Student: How does a small protein cover a greasy, mostly helical surface while also accommodating the charged side chains beside it? The target here is the NIF system FeS cluster assembly NifU C-terminal domain-containing protein from Myxococcota.

Its sequence is: MDQADALVELLTKIAVPLITIDGGTLHVVEATPARVHLHLGGTYAGCPGNAFVESHLLAPLVRAVFPDATLQVTSGRLRHEGARRLGPATEPMPERTVVLI

The starting design, a 93-residue minibinder, is: SSSDLKFALALLQILANAIMLFMPFKFASRGISPEVEEEVRRDFEEAFEEIREEVEEEAEEMSRKELIKKVIDLAAEPVKFFIKVIRKAEEEG

The two are predicted to dock like this:
């Protein structure tokens, strides 16, 4: 198992539950020893809280696996083709909004 | 090896610290009382201590890859407990 697979598993089992509880999503755009690019979607797509998630959750986990990698965390509309969403499908917003369009 | 164990314990500590720093923000936004937060924090610390002991006991028989997997699998359970507390608080208002 390479370190990219270890990072993905770590993020999926630890970070994703903490992100999705607020309705967010986490995507991997790139994960190499030199560069890690993660993307926050869902409720974090325009939310100032994404800086807290980056600094207190994502950066420590990435540094633990790839200590020399630069980390970029983006948010907003996902424009990165090939990005892979981590974890199970996001729990839907309360059903009322889904029903009403 | 000794370096693999140090890495696994460092990873475990990083996970514990991250969740512990995250906890007050998640609890405050949901109105969880300080008494419940302290009980959850104490339970969490005990769970992580038990995980540390298990990792230390098994480390000599495991590669770094196996230790990382072990730490992740064991730490996932306190994370599930934390999520359950948050969801229950949301249900109660």
């Amino acid at each position: 198992m390479d370190q990219a697979d270890a990072l993905v598993e770590l993020l999926t089992k630890i970070a994703v539950p903490l992100i999705t509880i607020d309705g967010g999503t986490l995507h991997v755009v790139e994960a190499t020893p030199a560069r890690v690019h993660l993307h926050l979607g869902g409720t974090y797509a325009g939310c100032p809280g994404n800086a807290f998630v980056e600094s207190h959750l994502l950066a420590p986990l990435v540094r633990a696996v790839f200590p020399d990698a630069t980390l970029q965390v983006t948010s907003g509309r996902l424009r990165h083709e090939g990005a892979r969403r981590l974890g199970p499908a996001t729990e839907p917003m309360p059903e009322r909004t889904v029903v009403l369009i | 090896s000794s370096s693999d164990l140090k890495f696994a314990l460092a990873l475990l500590q990083i996970l514990a610290n991250a969740i512990m720093l995250f906890m007050p923000f998640k609890f405050a936004s949901r109105g969880i009382s300080p008494e419940v937060e302290e009980e959850v924090r104490r339970d969490f610390e005990e769970a992580f201590e038990e995980i540390r002991e298990e990792v230390e006991e098994e480390a000599e028989e495991m590669s770094r890859k196996e230790l990382i997997k072990k730490v992740i699998d064991l730490a996932a359970e306190p994370v599930k407990f934390f999520i359950k507390v948050i969801r229950k608080a949301e249900e109660e208002g």

Tutor: Nonpolar groups benefit from leaving water, while charges need water or a partner. The binder's helices 1 and 3 cover the target's nonpolar Leu10, Ile14, Leu18, Phe52 and their neighbors, and form salt bridges with its Glu9, Lys13 and Asp22. Every structure and binding outcome here is a computed prediction, not a measurement. Each variant is built on the best design so far, the baseline, and compared with it.

Student: Suppose K26E is introduced into the binder. What happens to its binding?

Tutor: Probably little change, so the baseline stays. Binder Lys26 forms a salt bridge with target Asp22 and a hydrogen bond to the backbone of target Leu18. Glutamate gives up both and puts a negative charge near Asp22. The contacts don't explain why this is tolerated.

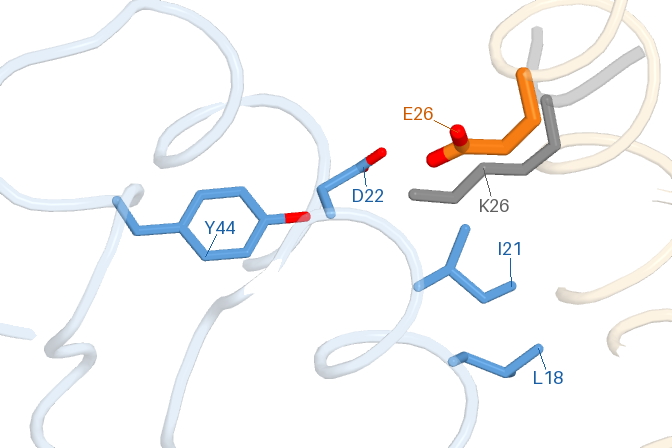
K26E with target Leu18, Ile21, Asp22 and Tyr44; in close-ups the old side chain is gray, the new one orange and the target's residues blue. Dashes in these pictures mark polar contacts in a single prediction; the text counts only contacts that most of the models share.

Student: Does the F25Q variant still hold onto the target as well as before?

Tutor: Yes, about as well in the prediction, and it isn't kept. Binder Phe25 rests against target Phe52, which the polar glutamine only grazes. That aromatic pairing seems to contribute little.

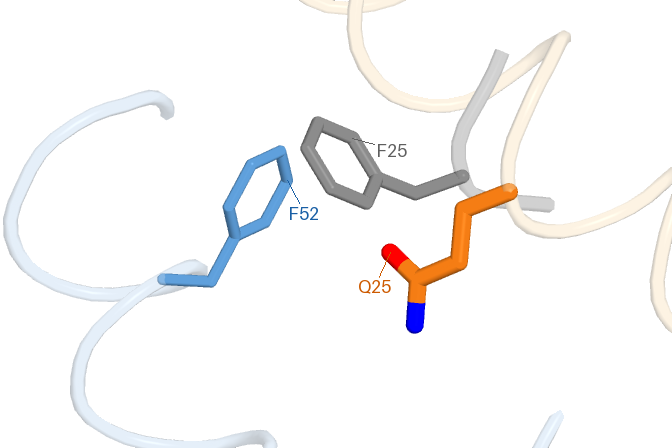
F25Q with target Phe52.

Student: For binding to the target, is the F7L variant an upgrade or a downgrade?

Tutor: Neither; a predicted sideways move. Binder Phe7 lies against target Ala64, and the smaller leucine hardly reaches it. The contact appears dispensable, and the baseline stands.

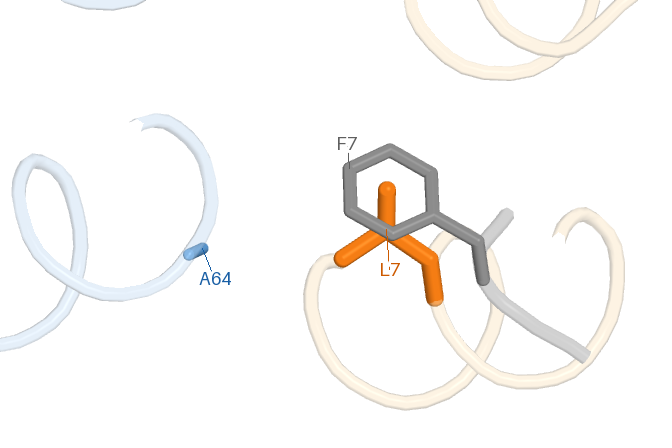
F7L with target Ala64.

Student: Weaker or stronger: the binder with L15K?

Tutor: Far weaker, by prediction, so leucine stays. Binder Leu15, on helix 1, nestles among target Leu10, Ile14 and Leu61. The lysine variant has no reliable modeled placement, so its contacts are unknown. A likely cause is the cost of burying a charge among hydrocarbon side chains.

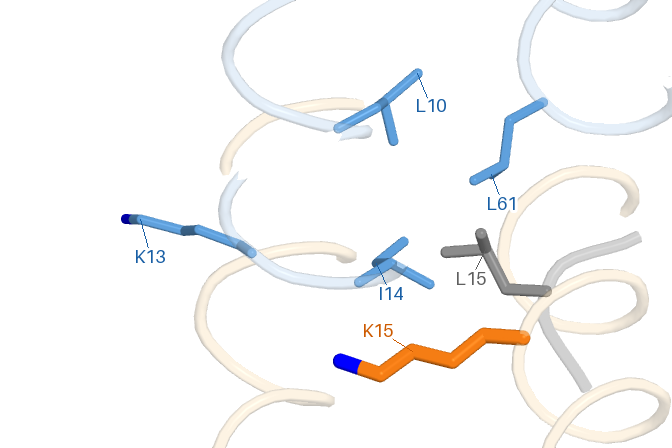
L15K with target Leu10, Lys13, Ile14 and Leu61.

Student: Is binding to the target worse or better with E61R?

Tutor: Neither; predicted binding is essentially unchanged, and the substitution is left behind. Binder position 61 sits on helix 2, where neither glutamate nor arginine makes lasting contact with the target. That probably explains why reversing the charge matters so little.

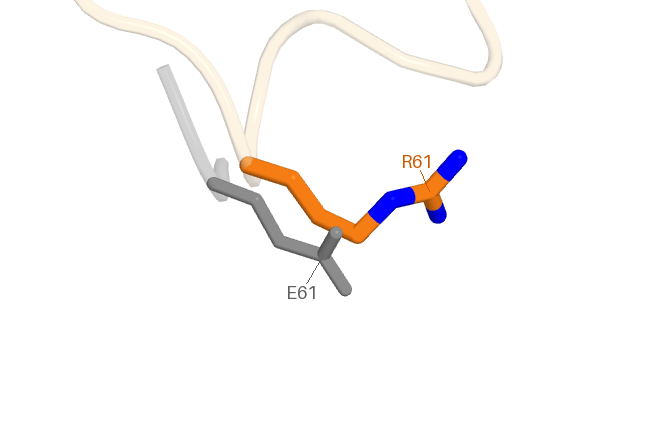
E61R, with no target residue close enough to draw.

Student: Suppose the binder carries F22A. What happens then?

Tutor: Probably little change in binding, so the baseline holds. Binder Phe22, on helix 1, touches target Leu18, Phe52, Val53 and Leu57, whereas alanine just brushes Phe52. Elsewhere, binder Phe7 loses target Ala64. Apparently a ring can be well surrounded and still bring little net benefit.

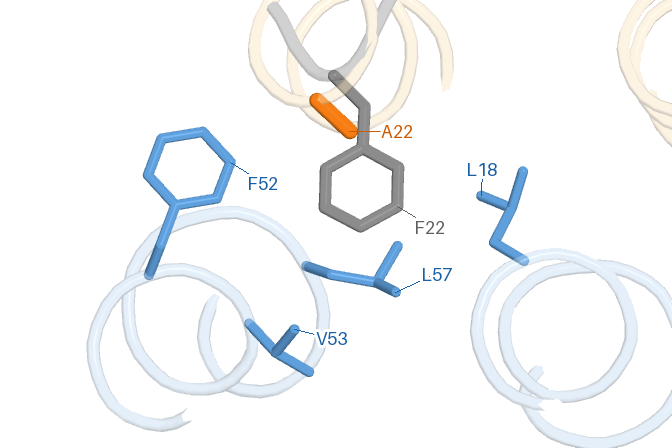
F22A with target Leu18, Phe52, Val53 and Leu57.

Student: Does the F25G variant hold on as well as the baseline?

Tutor: Yes, it's expected to hold about as well, and it isn't adopted. Glycine gives up the contact with target Phe52. Meanwhile, binder Lys26 meets target Ile21, and binder Arg30 hydrogen-bonds to that residue's backbone. These may compensate, though F25Q also suggests the ring is optional.

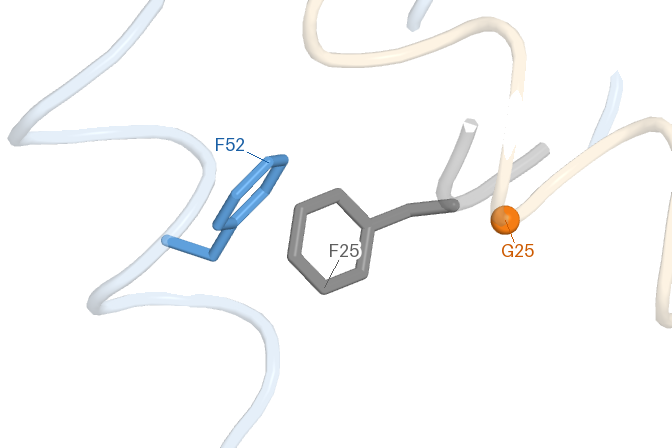
F25G with target Phe52.

Student: Is F25L/A76D/F82Y an upgrade or a downgrade?

Tutor: Neither, as modeled, and none of it carries forward. Binder Leu25 still meets target Phe52. On helix 3, Ala76 skims target Lys13 and Ile14, and Phe82 leans on target Leu18, but their more polar replacements have no persistent partners. Other contacts shift, with binder Ile19 picking up Leu18, so gains and losses may cancel.

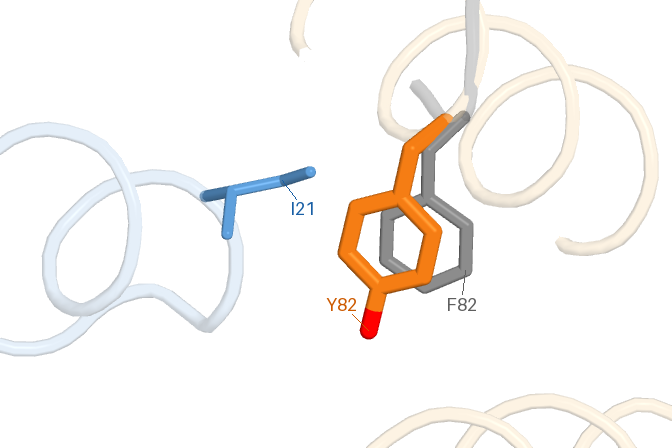
F82Y with target Ile21, the old binder laid onto the new pose.

Student: Weaker or stronger with F22R?

Tutor: Weaker in the prediction, so it's dropped. Arginine keeps contact with target Leu18 and Phe52, adding a hydrogen bond to the Leu18 backbone and a salt bridge with target Asp22. It loses target Val53 and Leu57, but so does alanine, without penalty. The likelier problem is that drawing a charge out of water here costs more than the new bonds repay.

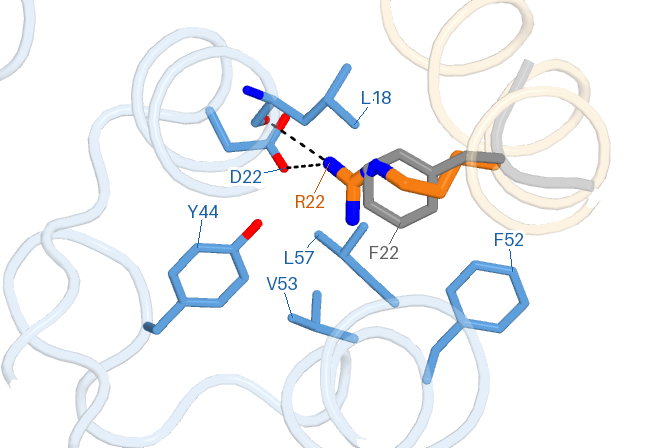
F22R with target Leu18, Asp22, Phe52, Val53 and Leu57.

Student: Is binding worse or better with L21R/I72K/R87L?

Tutor: Predicted to be far worse, and the baseline stays. Originally, binder Leu21 touches target His56, binder Arg87 touches target Ile21, and binder Ile72 fits against target Glu9, Leu10 and Lys13. The variant can't be positioned with confidence. A lysine beside Leu10 and the positive Lys13 is a plausible culprit, but the substitutions can't be judged separately.

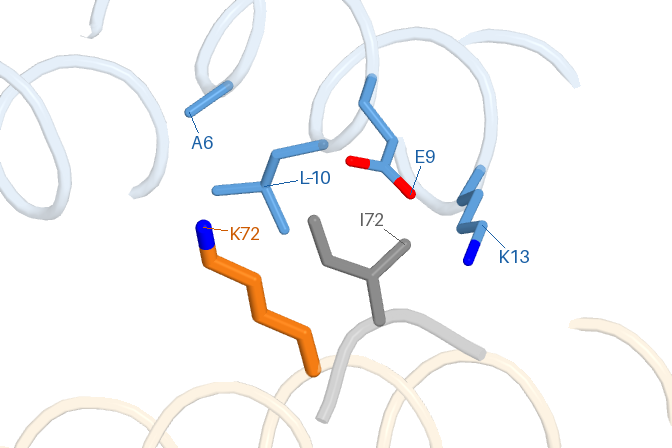
I72K with target Ala6, Glu9, Leu10 and Lys13.

Student: Suppose I72Y/D73Y/I83Y goes into helix 3. What happens to binding?

Tutor: It would probably weaken greatly, so this is discarded. Besides replacing binder Ile72, it removes Asp73, which pairs with target Lys13, and Ile83, which covers target Pro17, Leu18 and Ile21. No trustworthy arrangement of the complex emerges. The bulky tyrosines may crowd this face, and the missing salt bridge may contribute.

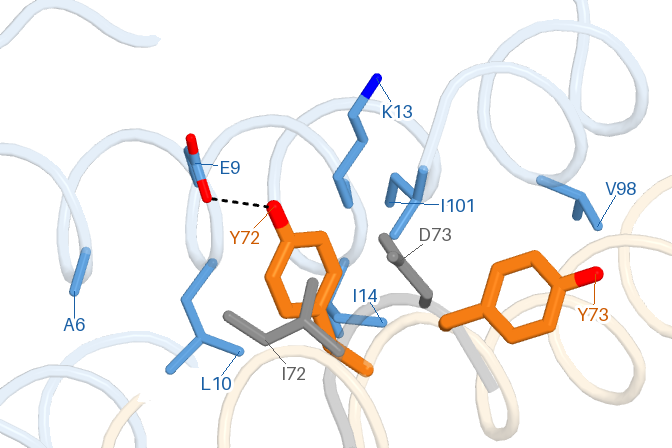
I72Y/D73Y with target residues including Glu9, Leu10, Lys13 and Ile14.

Student: Does the K65I variant still hold on as well?

Tutor: Yes, about as well by computation, leaving the baseline in place. Both lysine and isoleucine at this helix 3 position touch target Met1, so that contact seems not to need a charge.

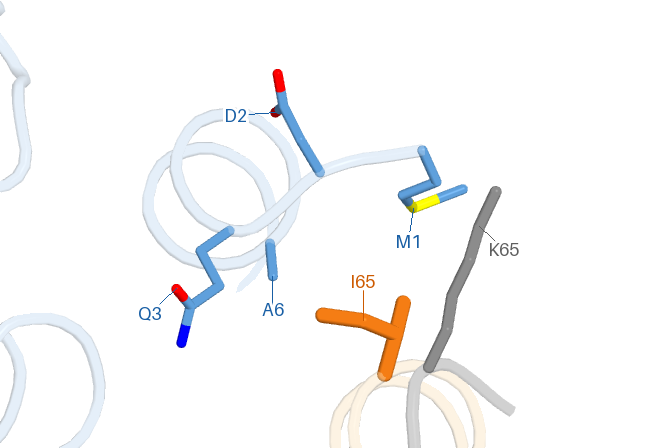
K65I with target Met1, Asp2, Gln3 and Ala6.

Student: For binding, is F22M an upgrade or a downgrade?

Tutor: A predicted upgrade, and it becomes the baseline. Methionine keeps target Phe52 and Leu57 while releasing Leu18 and Val53. Binder Ile19 gains target Ile14 and binder Lys69 gains target Met1, though binder Phe7 loses target Ala64. Perhaps a flexible, uncharged chain lets the helix settle better than the rigid ring does, while supplying packing that alanine lacks.

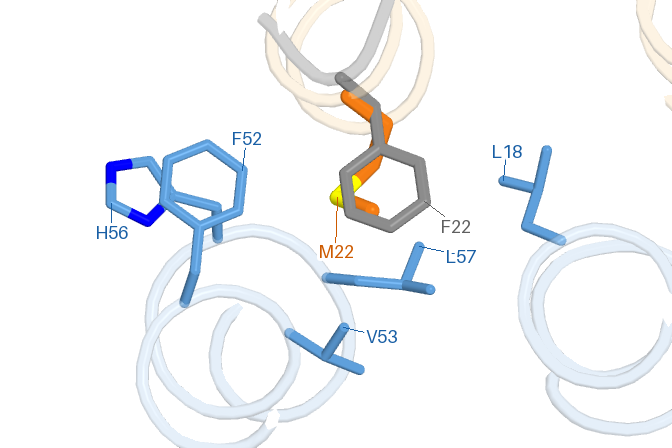
F22M with target Leu18, Phe52, Val53, His56 and Leu57.

Student: Weaker or stronger: that baseline with M22L/K26N/V79N?

Tutor: Much weaker, as modeled, so the F22M design remains. Binder Leu22 touches target Leu18 and Phe52 but misses Leu57. Binder Asn26 lacks lysine's salt bridge to target Asp22 and its hydrogen bonds to target Tyr44 and the Leu18 backbone. Binder Val79 sits against target Ile14 and Pro17; asparagine instead hydrogen-bonds to the Ile14 backbone and touches Leu18. Since K26E is tolerated, I suspect the polar amide at 79 or the loss of methionine, but neither is isolated.

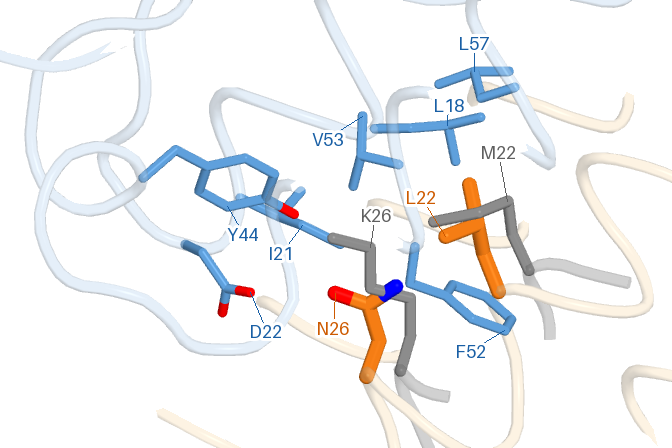
M22L/K26N with target Leu18, Asp22, Tyr44, Phe52 and Leu57.

Student: Is binding worse or better with L15I?

Tutor: Better in the prediction, so L15I joins F22M in the baseline. In the F22M design, binder Leu15 rests only on target Leu10, while isoleucine reaches Ile14 too. It is nonpolar and equal in size but branches nearer the backbone, which may fit this patch more closely.

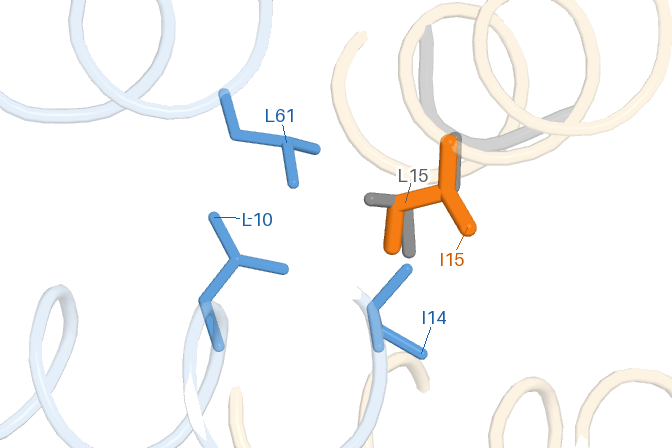
L15I with target Leu10, Ile14 and Leu61.

Student: Suppose L21A/M62K/I86L is added. What happens to binding?

Tutor: It would likely improve, and the whole set enters the baseline. Binder Ala21 retains the contact with target His56, and binder Leu86 the one with target Ile21. Binder position 62, in a loop, has no stable target contact either way. The only new feature is binder Glu90 approaching the similarly charged target Asp22. These contacts don't explain the gain, and no single substitution can take credit.

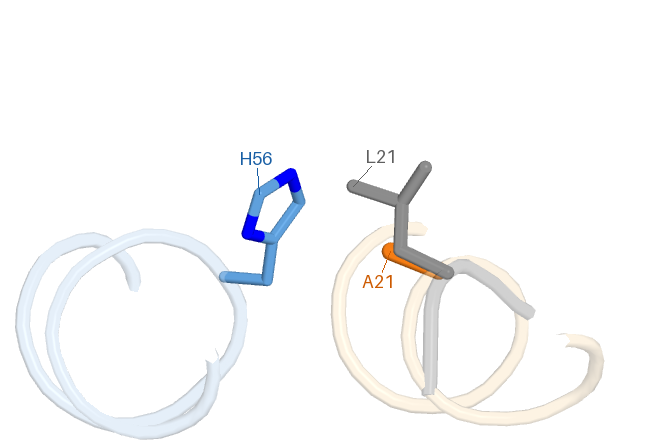
L21A with target His56.

Student: Does the S2L/F48I/I83V variant hold on as well as that?

Tutor: Yes, predicted binding is about the same, so the baseline is retained. Binder positions 2 and 48 don't engage the target before or after. Binder Val83 keeps target Pro17 but loses Leu18 and Ile21, while binder Met22 picks up Leu18, possibly offsetting the loss.

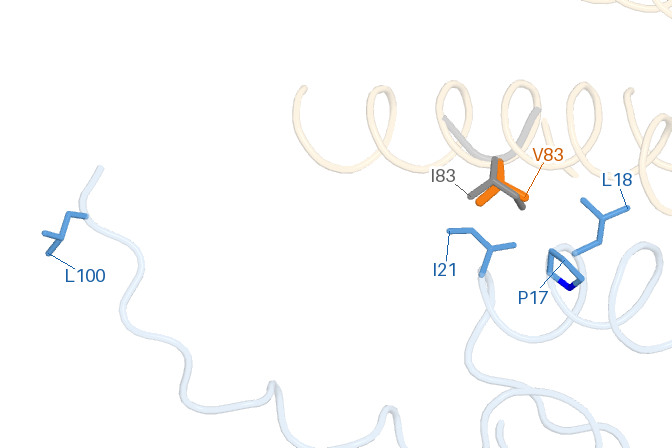
I83V with target Pro17, Leu18, Ile21 and Leu100.

Student: Which design comes out best overall?

Tutor: The one carrying L15I/L21A/F22M/M62K/I86L. It is predicted to bind far better than the start, and its interface is modeled with confidence.

Its sequence is: SSSDLKFALALLQIIANAIMAMMPFKFASRGISPEVEEEVRRDFEEAFEEIREEVEEEAEEKSRKELIKKVIDLAAEPVKFFIKVLRKAEEEG

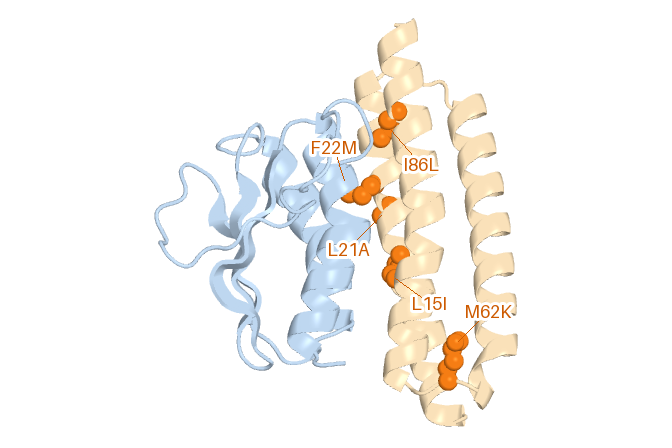
The whole final complex, with the target pale blue, the binder pale orange and the side chains that differ from the start as orange spheres.

Student: So what does this target want from a binder?

Tutor: The predictions favor a nonpolar face of moderately sized side chains. On binder helix 1, that means isoleucine at 15 against target Leu10 and Ile14, and methionine at 22 against target Phe52 and Leu57. These preferences have the clearest support, since each comes from a single substitution. Binder Ala21, Lys62 and Leu86 are favored only as a group.

On helix 3, the favored design keeps aliphatic Ile72, Val79 and Ile83 along the target's stretch from Leu10 to Ile21. The evidence there comes from combined substitutions, one of which tolerates valine at 83. Binder Lys26 and Arg30 pair with target Asp22, Lys69 with target Glu9, and Asp73 with target Lys13, though the Lys26 bridge appears dispensable. Binder positions 7, 25, 61 and 65 accept the substitutions tried.

Above all, the predictions argue against positive charge at binder positions 15 and 22, even when it offers a new salt bridge. More tentatively, they discourage charged, polar or bulky aromatic replacements for the aliphatic residues at 72, 79 and 83.